The target is a DUF3791 domain-containing protein from Campylobacter sp.: MPLLLKLNFDIISLSFKMRKTMDEKISFCIFCIENTARSLGISGTKMYDKLEKSGLIDDYIFAHYDTLHTQSKEYIINDIKNALEAKGVR

The starting binder is a nanobody of 118 residues: EVQLVESGGGLVQPGGSLRLSCAASDYTGSIVYMGWYRQAPGKGREFVAAILGNGPPLYADSVKGRFTISRDNSKNTVYLQMNSLRAEDTAVYYCAARVWGESSKRYWGQGTQVTVSS

Co-folded model of the target and the binder:
């Protein structure tokens, strides 16, 4: 791919990402909650409550979206479990 | 299947207000997310506001400070109070919901027209 064409594609992609960031973060957050809940055998509602109480929705999932959403599902699930344990949330 | 019914759209002058409602019914799982999207002619559908679980409201930057989303859990209904309306807010407004168990799927309402014009 020519460098100029690649650069224009990257600029368009970044602009599009910035315009949809909140919707993408919400969708990723729901993905994290549902898959971690499934792994622990609890309801999505209960998993959401645990993560919200510990501040991990805002301070972890949303705050680290750029790096976290590039990781594997298994990495994300295990990292969330470890974060909950570190916070002492049952 | 989740059914979503919007109401409250209409014609309003710039600077005016409207309140949209969306009632959810016929659901068998827990609703994880209710929110509002809008689509202007010739444009894609864009995020406006949402409530995830029991969390604080989330807003697109373009509507922050002017729109307020709220939820009545006893009726499984979400509202969008739209103040200081501008011509740029003219669009069909769609309610959306997601449920645990198939949370990657969005359920949509039929849409309600909001027109901001002098």
């Amino acid at each position: 791919m020519p460098l100029l064409l690649k650069l224009n594609f990257d600029i368009i992609s970044l602009s599009f990402k910035m315009r949809k960031t909140m919707d993408e973060k919400i969708s990723f957050c729901i993905f994290c909650i549902e898959n971690t809940a499934r792994s622990l055998g609890i309801s999505g509602t209960k998993m959401y409550d645990k993560l919200e109480k510990s501040g991990l929705i805002d301070d972890y999932i949303f705050a680290h979206y750029d790096t976290l959403h590039t990781q594997s599902k298994e990495y994300i699930i295990n990292d969330i479990k470890n974060a909950l344990e570190a916070k002492g949330v049952r | 299947e989740v059914q979503l019914v919007e109401s409250g759209g209409g014609l309003v002058q710039p600077g005016g207000s409207l309140r949209l409602s969306c009632a959810a019914s016929d659901y068998t799982g827990s609703i994880v997310y209710m929110g509002w999207y809008r689509q202007a002619p010739g444009k894609g559908r864009e995020f406006v506001a949402a409530i995830l679980g029991n969390g604080p409201p989330l807003y697109a930057d373009s509507v922050k400070g002017r729109f307020t989303i709220s939820r009545d859990n006893s009726k499984n209904t979400v509202y969008l109070q739209m103040n200081s309306l501008r011509a740029e807010d003219t669009a069909v407004y769609y309610c959306a919901a997601r449920v645990w168990g198939e949370s990657s799927k969005r359920y949509w309402g039929q849409g309600t027209q909001v027109t901001v014009s002098s």

We number each chain sequentially, without an antibody numbering scheme. All the structures and outcomes come from a predictive model rather than from measurement, so real binding may differ.

The site is helical. The target offers a hydrophobic stretch of M22, I26, I30 and I33, the rings of Y48 and F62, and polar groups including D23, S27 and E34. The nanobody lays CDR2 against the target's I26 and Y48, and CDR3 across the span from D23 to T45, while its framework residues Y37 and F47 meet the D23 end. This design is our first reference, and a variant takes over that role only by improving on it.

We begin with Y33K, N54R and W100I. The binder's Y33 rests on the target's I26 and I30, N54 grazes Y48, and W100 covers I33, E34, G44 and T45. Predicted affinity falls sharply, and the model cannot place the binder reliably. With no contacts to read, we can only suspect that giving up two aromatic rings, one for a charge beside hydrophobic residues, costs too much.

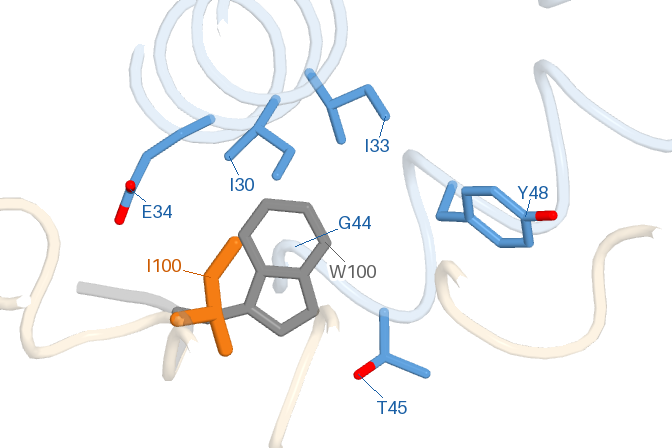
W100I laid onto the reference pose near the target's I30, I33, E34 and T45, with the old side chain gray, the new one orange and target residues blue. Only one of the repeated predictions is pictured each time, with dashes for its possible hydrogen bonds; the text follows the consensus of the predictions, so the two can differ.

Next come L58V, Y59V and R98K. L58 lies against the target's M22, I26 and F62, Y59 brushes M22, and R98 hydrogen-bonds to S27 and leans on I30. The result is a steep fall in predicted affinity. The shorter valine misses F62, V59 has no steady contact, and lysine loses the bond to S27. Keeping the positive charge apparently does not reproduce arginine's reach and bonding geometry.

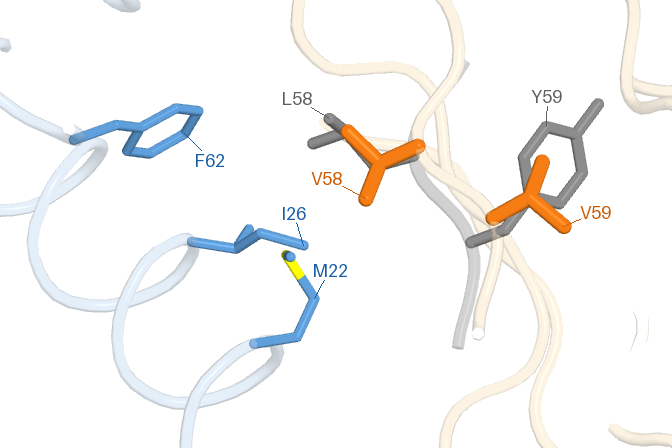
L58V and Y59V beside the target's M22, I26 and F62.

Now take Y33V, L52F and L58Y. Y33 and L58 sit as before, while L52 touches the target's C29, I30 and Y48 and bonds to Y48 through its backbone. Predicted affinity rises, and this becomes the reference. V33 only skims the target's I30, but F52 reaches I26 as well as I30 and Y48. Y58 keeps leucine's partners and adds a hydrogen bond to the target's D58. The new rings may fill the hydrophobic surface better, though the three changes share the credit.

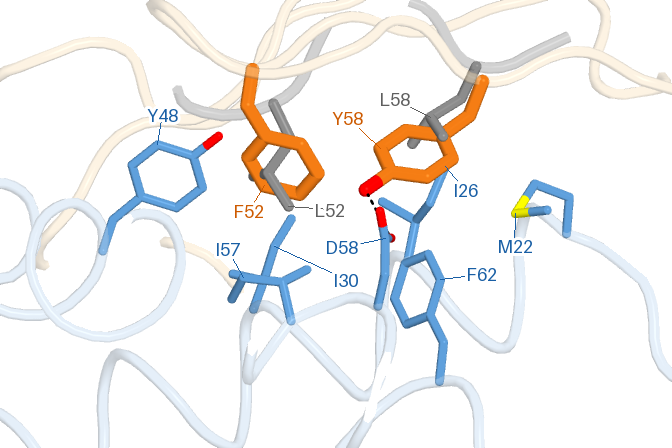
L58Y and L52F among the target's I26, Y48, D58 and F62.

On that background we try V32A, G53H and G101N. V32 touches the target's I30, G53 has no steady partner, and the backbone of G101 bonds to E34. Here predicted affinity rises, so we carry all three forward. A32 lets go of the target and N101 keeps the backbone bond. H53 settles on the target's T45 and Y48 and hydrogen-bonds to D49, plausibly useful work from an idle position. The binder's W100 also spreads onto I30 and Y48, and N54 takes over a backbone bond to Y48 from G55.

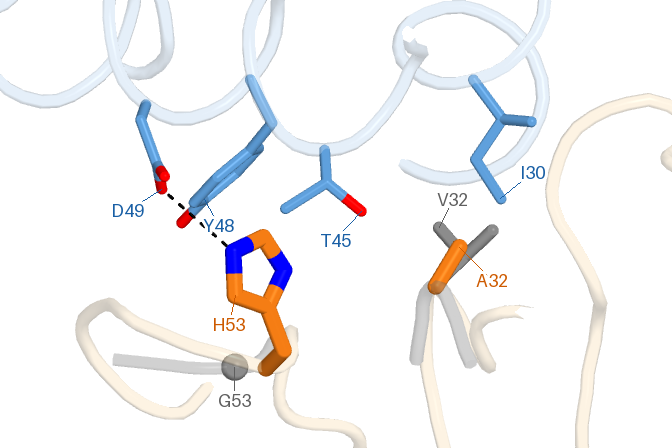
G53H and V32A with the target's I30, T45, Y48 and D49.

Consider F52G, R98P and S103D. F52 contacts the target's I26, I30 and Y48, R98 holds S27 and I30, and S103 bonds to E34. Predicted affinity falls a long way, with no dependable binding pose. Losing a ring, constraining CDR3 with proline and putting an acid near the target's E34 could each contribute.

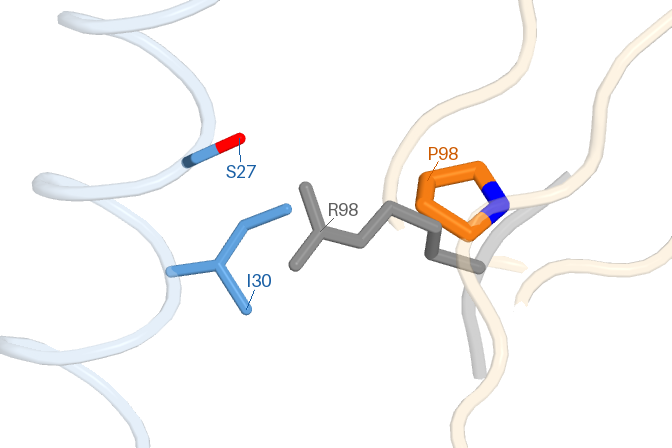
R98P laid onto the reference pose by the target's S27 and I30.

R98L, V99K and W100S alter consecutive CDR3 residues. R98 bonds to the target's S27, V99 grazes E34, and W100 spans the surface from I30 to Y48, now with a hydrogen bond to T45. We see a large fall in predicted affinity. Leucine keeps the target's I30 but cannot bond to S27, and K99 and S100 make only glancing contact. Serine is probably far too small to cover what tryptophan did.

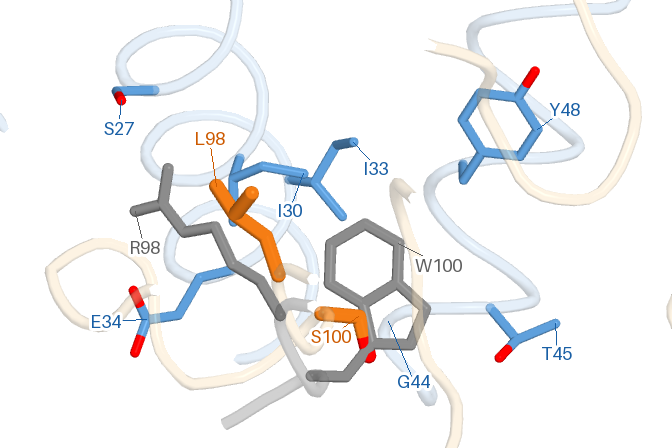
W100S and R98L facing the target's S27, I30, I33 and T45.

Then we have N54Y, G55S and S103P. The backbone of N54 bonds to the target's Y48, G55 brushes Y48 and E52, and S103 bonds to E34. Predicted affinity falls. Y54 actually adds packing on the target's Y48 and D49, and S55 changes little, but P103 loses E34. Proline has neither a hydroxyl nor a backbone NH to offer that carboxylate, which may outweigh the added packing.

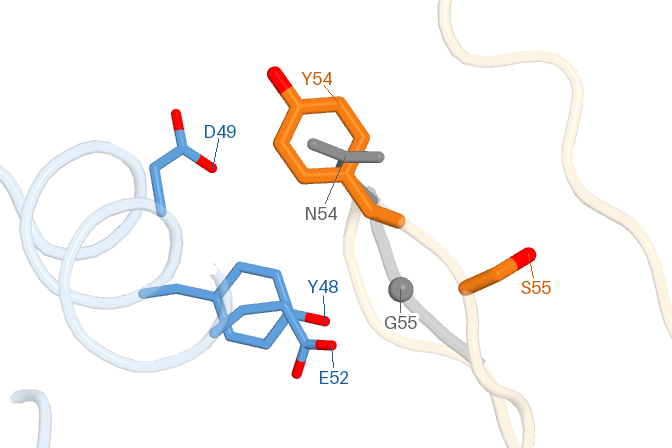
N54Y and G55S near the target's Y48, D49 and E52.

What about P56V, S103G and S104G? P56 skims the target's Y48, E52 and D58, S103 bonds to E34, and S104 has no steady contact. Predicted affinity rises, giving a new reference. V56 rests on the target's E52, G103 bonds to E34 through its backbone, and G104 comes lightly against I30 and E34. The binder's N54 now hydrogen-bonds to both Y48 and E52, although F52 gives up I30. Freer backbones may let both loops settle more closely.

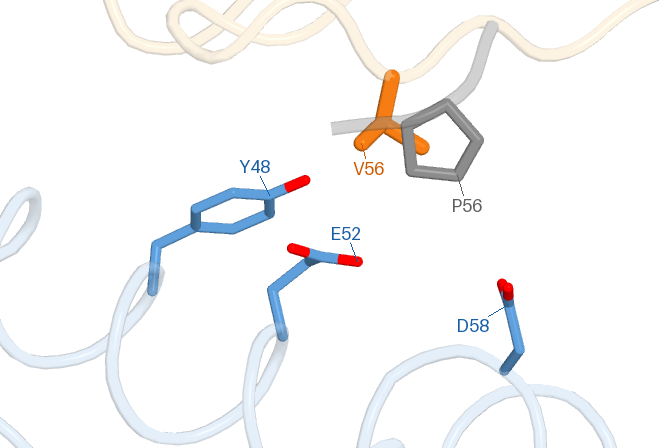
P56V beside the target's Y48, E52 and D58.

We turn to H53K, Y59M and R106N. H53 sits on the target's T45 and Y48 and bonds to D49, Y59 grazes M22, and R106 forms a salt bridge with D23 and a hydrogen bond to S27. The fall in predicted affinity is large. K53 only brushes the target's T45, without pairing with D49, M59 has no steady partner, and N106 hardly reaches D23. Weakening polar attachments at both ends of the site is the likely cost.

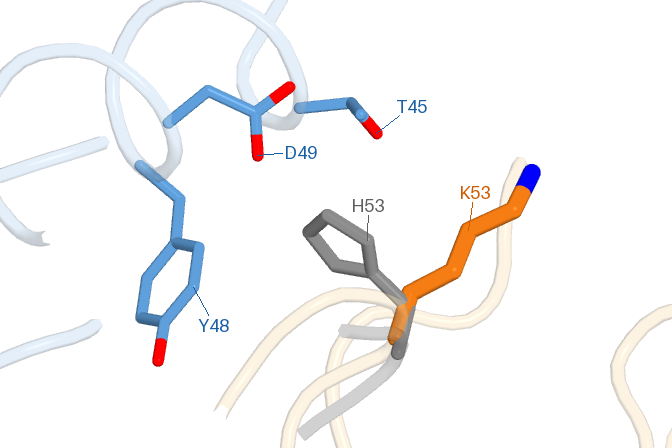
H53K with the target's T45, Y48 and D49.

Another variant combines F52L, H53S and W100F. F52 lies on the target's I26 and Y48, while H53 and W100 both touch T45 and Y48 and bond to D49 and T45 respectively. Predicted affinity falls heavily. L52 retains only the target's Y48, S53 loses D49, and F100 keeps I30, I33, E34 and G44 but leaves T45 and Y48. These smaller side chains seem to leave the area around Y48 poorly covered.

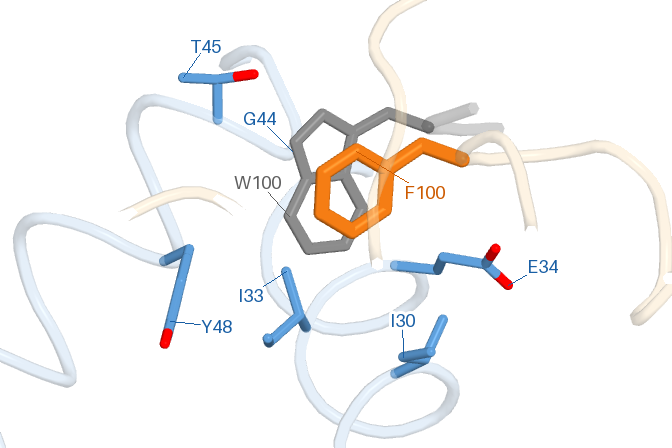
W100F against the target's I30, I33, E34, G44, T45 and Y48.

Now N54S, R98N and G104A. N54 bonds to the target's Y48 and E52, and G104 skims I30 and E34. In this reference R98 has a salt bridge to D23 besides its S27 and I30 contacts. Predicted affinity falls. S54 keeps the target's Y48 but loses E52, N98 keeps only I30, and A104 has no steady contact. Short, neutral side chains probably cannot reach or complement those acids as well.

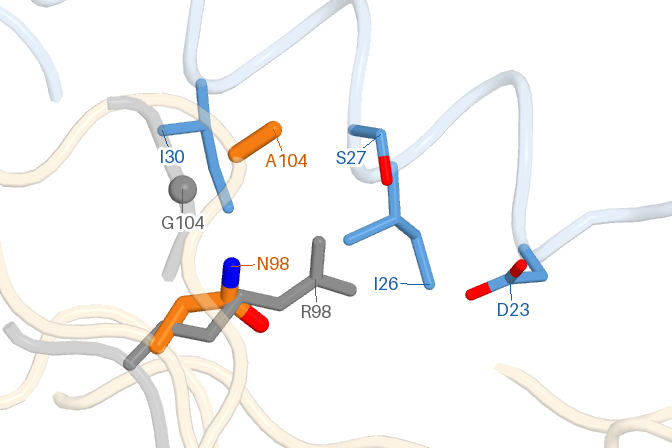
R98N and G104A near the target's D23, I26, S27 and I30.

With F52T, V56S and N101D, we change the ring on the target's I26 and Y48, the valine on E52, and a residue whose backbone bonds to E34. There is a fall in predicted affinity. T52 gains a hydrogen bond to the target's Y48 but loses I26, and S56 makes only light contact. D101 keeps the backbone bond while bringing a negative charge close to E34. Lost packing and repulsion are both plausible causes.

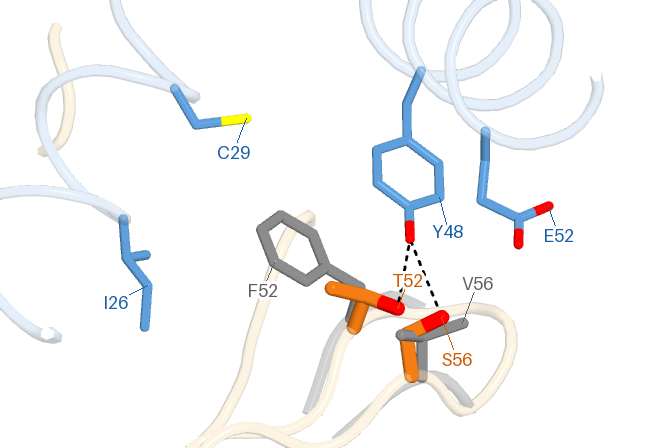
F52T and V56S with the target's I26, C29, Y48 and E52.

Next are Y58T, W100Y and G103Y. Y58 touches the target's M22, I26 and F62 and bonds to D58, W100 covers its broad patch, and the backbone of G103 bonds to E34. Predicted affinity falls markedly. T58 keeps only the target's M22, Y100 loses E34, T45 and Y48, and Y103 has no steady contact. A new bond from the binder's N101 to the target's R38 does not compensate. Tyrosine appears to be a poor substitute for the larger indole at 100.

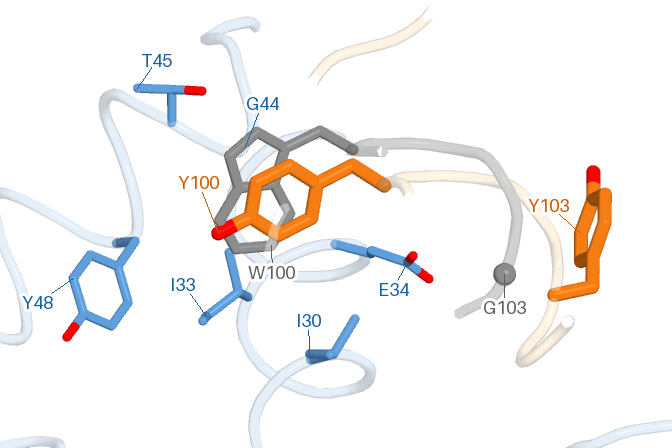
Y58T's companion changes, W100Y and G103Y, near the target's I30, I33, E34 and T45.

Take F52L, Y58V and R98Q. All three old residues meet the target's helix around I26: F52 and Y58 lie on I26 itself, and R98 binds D23, S27 and I30. This brings a deep fall in predicted affinity. Neither L52 nor V58 reaches the target's I26, V58 also loses D58, and Q98 retains only I30. The binder seems to lose its hydrophobic and polar grip on that helix together.

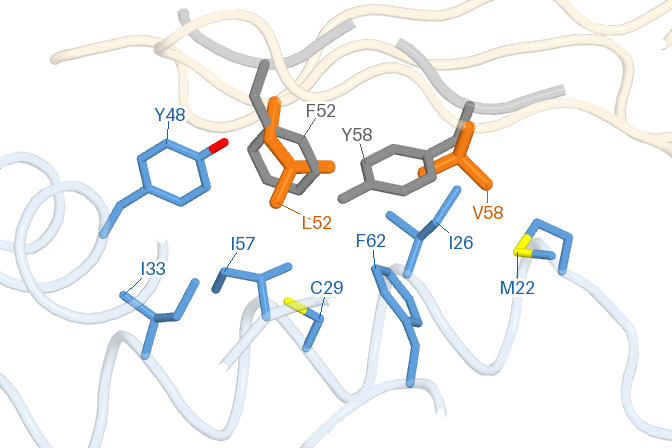
Y58V and F52L among the target's M22, I26, Y48 and F62.

Then come F52Y, Y58G and V99I. F52 touches the target's I26 and Y48, Y58 stretches from M22 to D58 and F62, and V99 grazes E34. Predicted affinity falls. Y52 and I99 keep their predecessors' contacts, while G58 merely brushes the target's M22, making the missing ring the likeliest cause. Removing it entirely costs less here than we saw in variants with threonine or valine at 58, perhaps because those also changed R98 or W100.

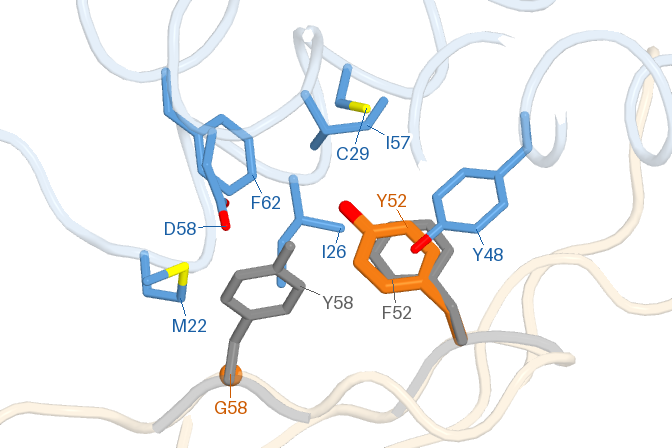
F52Y and Y58G beside the target's I26, Y48, D58 and F62.

Consider V56L, Y58L and W100F. V56 rests on the target's E52, Y58 bonds to D58 amid its hydrophobic contacts, and W100 bonds to T45 amid its own. Predicted affinity falls steeply. L56 slips off the target's E52, L58 keeps M22, I26 and F62 without D58, and F100 loses I30, E34 and the bond to T45. Hydrophobic bulk alone apparently cannot replace rings that also donate hydrogen bonds.

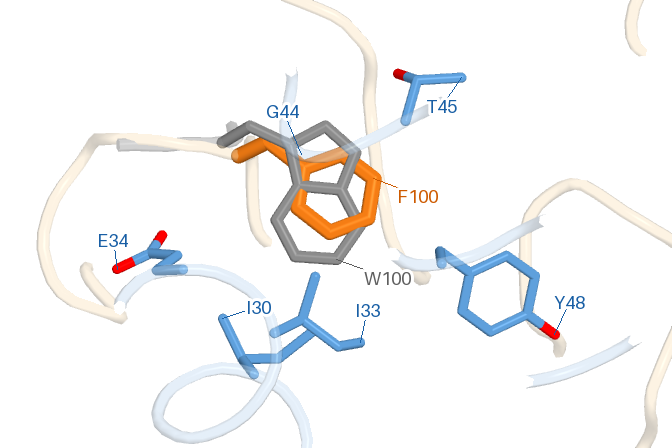
W100F with the target's I30, I33, E34, G44, T45 and Y48.

And we try F52Y, Y58F and R98F. F52 touches the target's I26 and Y48, the hydroxyl of Y58 bonds to D58, and R98 bonds to D23 and S27. Once more the fall in predicted affinity is large. Y52 keeps only the target's Y48, F58 packs well but loses D58, and F98 lies on I26 and I30 with no polar bonds. The extra hydrophobic contact does not seem to repay the lost hydrogen bonds and salt bridge.

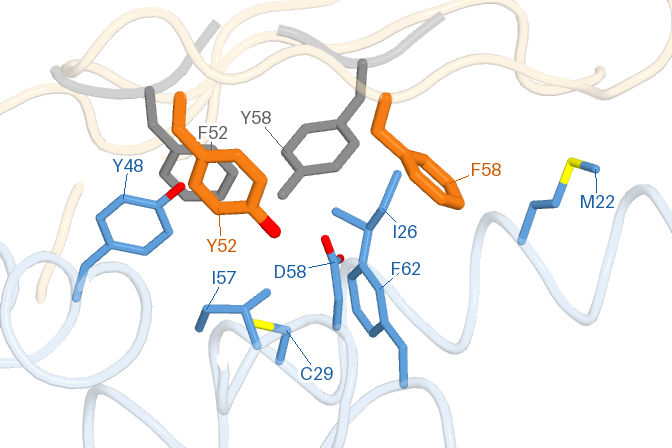
Y58F and F52Y near the target's M22, I26, Y48, D58 and F62.

The best design therefore carries V32A, Y33V, L52F, G53H, P56V, L58Y, G101N, S103G and S104G. Its predicted affinity is far above the start's, and the model is confident of its interface.

Here is its sequence: EVQLVESGGGLVQPGGSLRLSCAASDYTGSIAVMGWYRQAPGKGREFVAAIFHNGVPYYADSVKGRFTISRDNSKNTVYLQMNSLRAEDTAVYYCAARVWNEGGKRYWGQGTQVTVSS

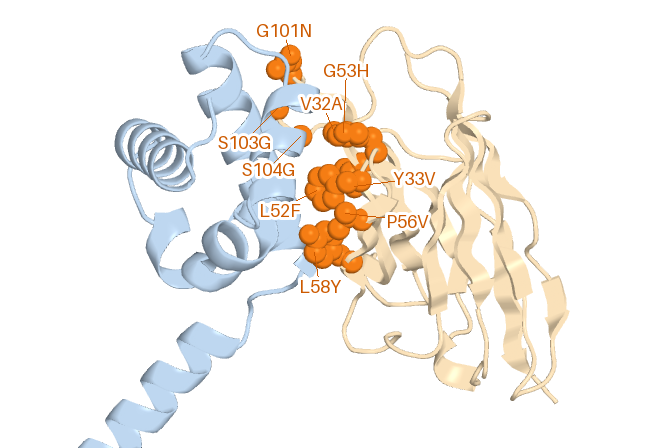
The final complex, with the target pale blue, the binder pale orange and side chains that differ from the start as orange spheres.

So what does this target want? Since changes always came in groups, we are reading patterns rather than isolated effects. The predictions favor large rings on the hydrophobic surface: F52 against the target's I26 and Y48, Y58 over M22, I26 and F62 with its hydroxyl on D58, and W100 across I30, I33 and G44 with a bond to T45. They favor arginines at binder positions 98 and 106 for the target's D23 and S27, next to the framework's Y37 and F47, which were never varied. In CDR2, H53 and N54 supply hydrogen bonds to the target's D49, Y48 and E52, supported by V56. In CDR3, the backbone from 101 to 103 holds the target's E34, and glycine suits 103 and 104.

The predictions argue against shrinking those rings, stripping their hydrogen-bonding groups, replacing either arginine, and placing an acid, a proline or a bulky side chain at 103 or an acid at 101, beside the target's E34. What they favor throughout is a side chain that covers the surface and also reaches the polar group at its edge.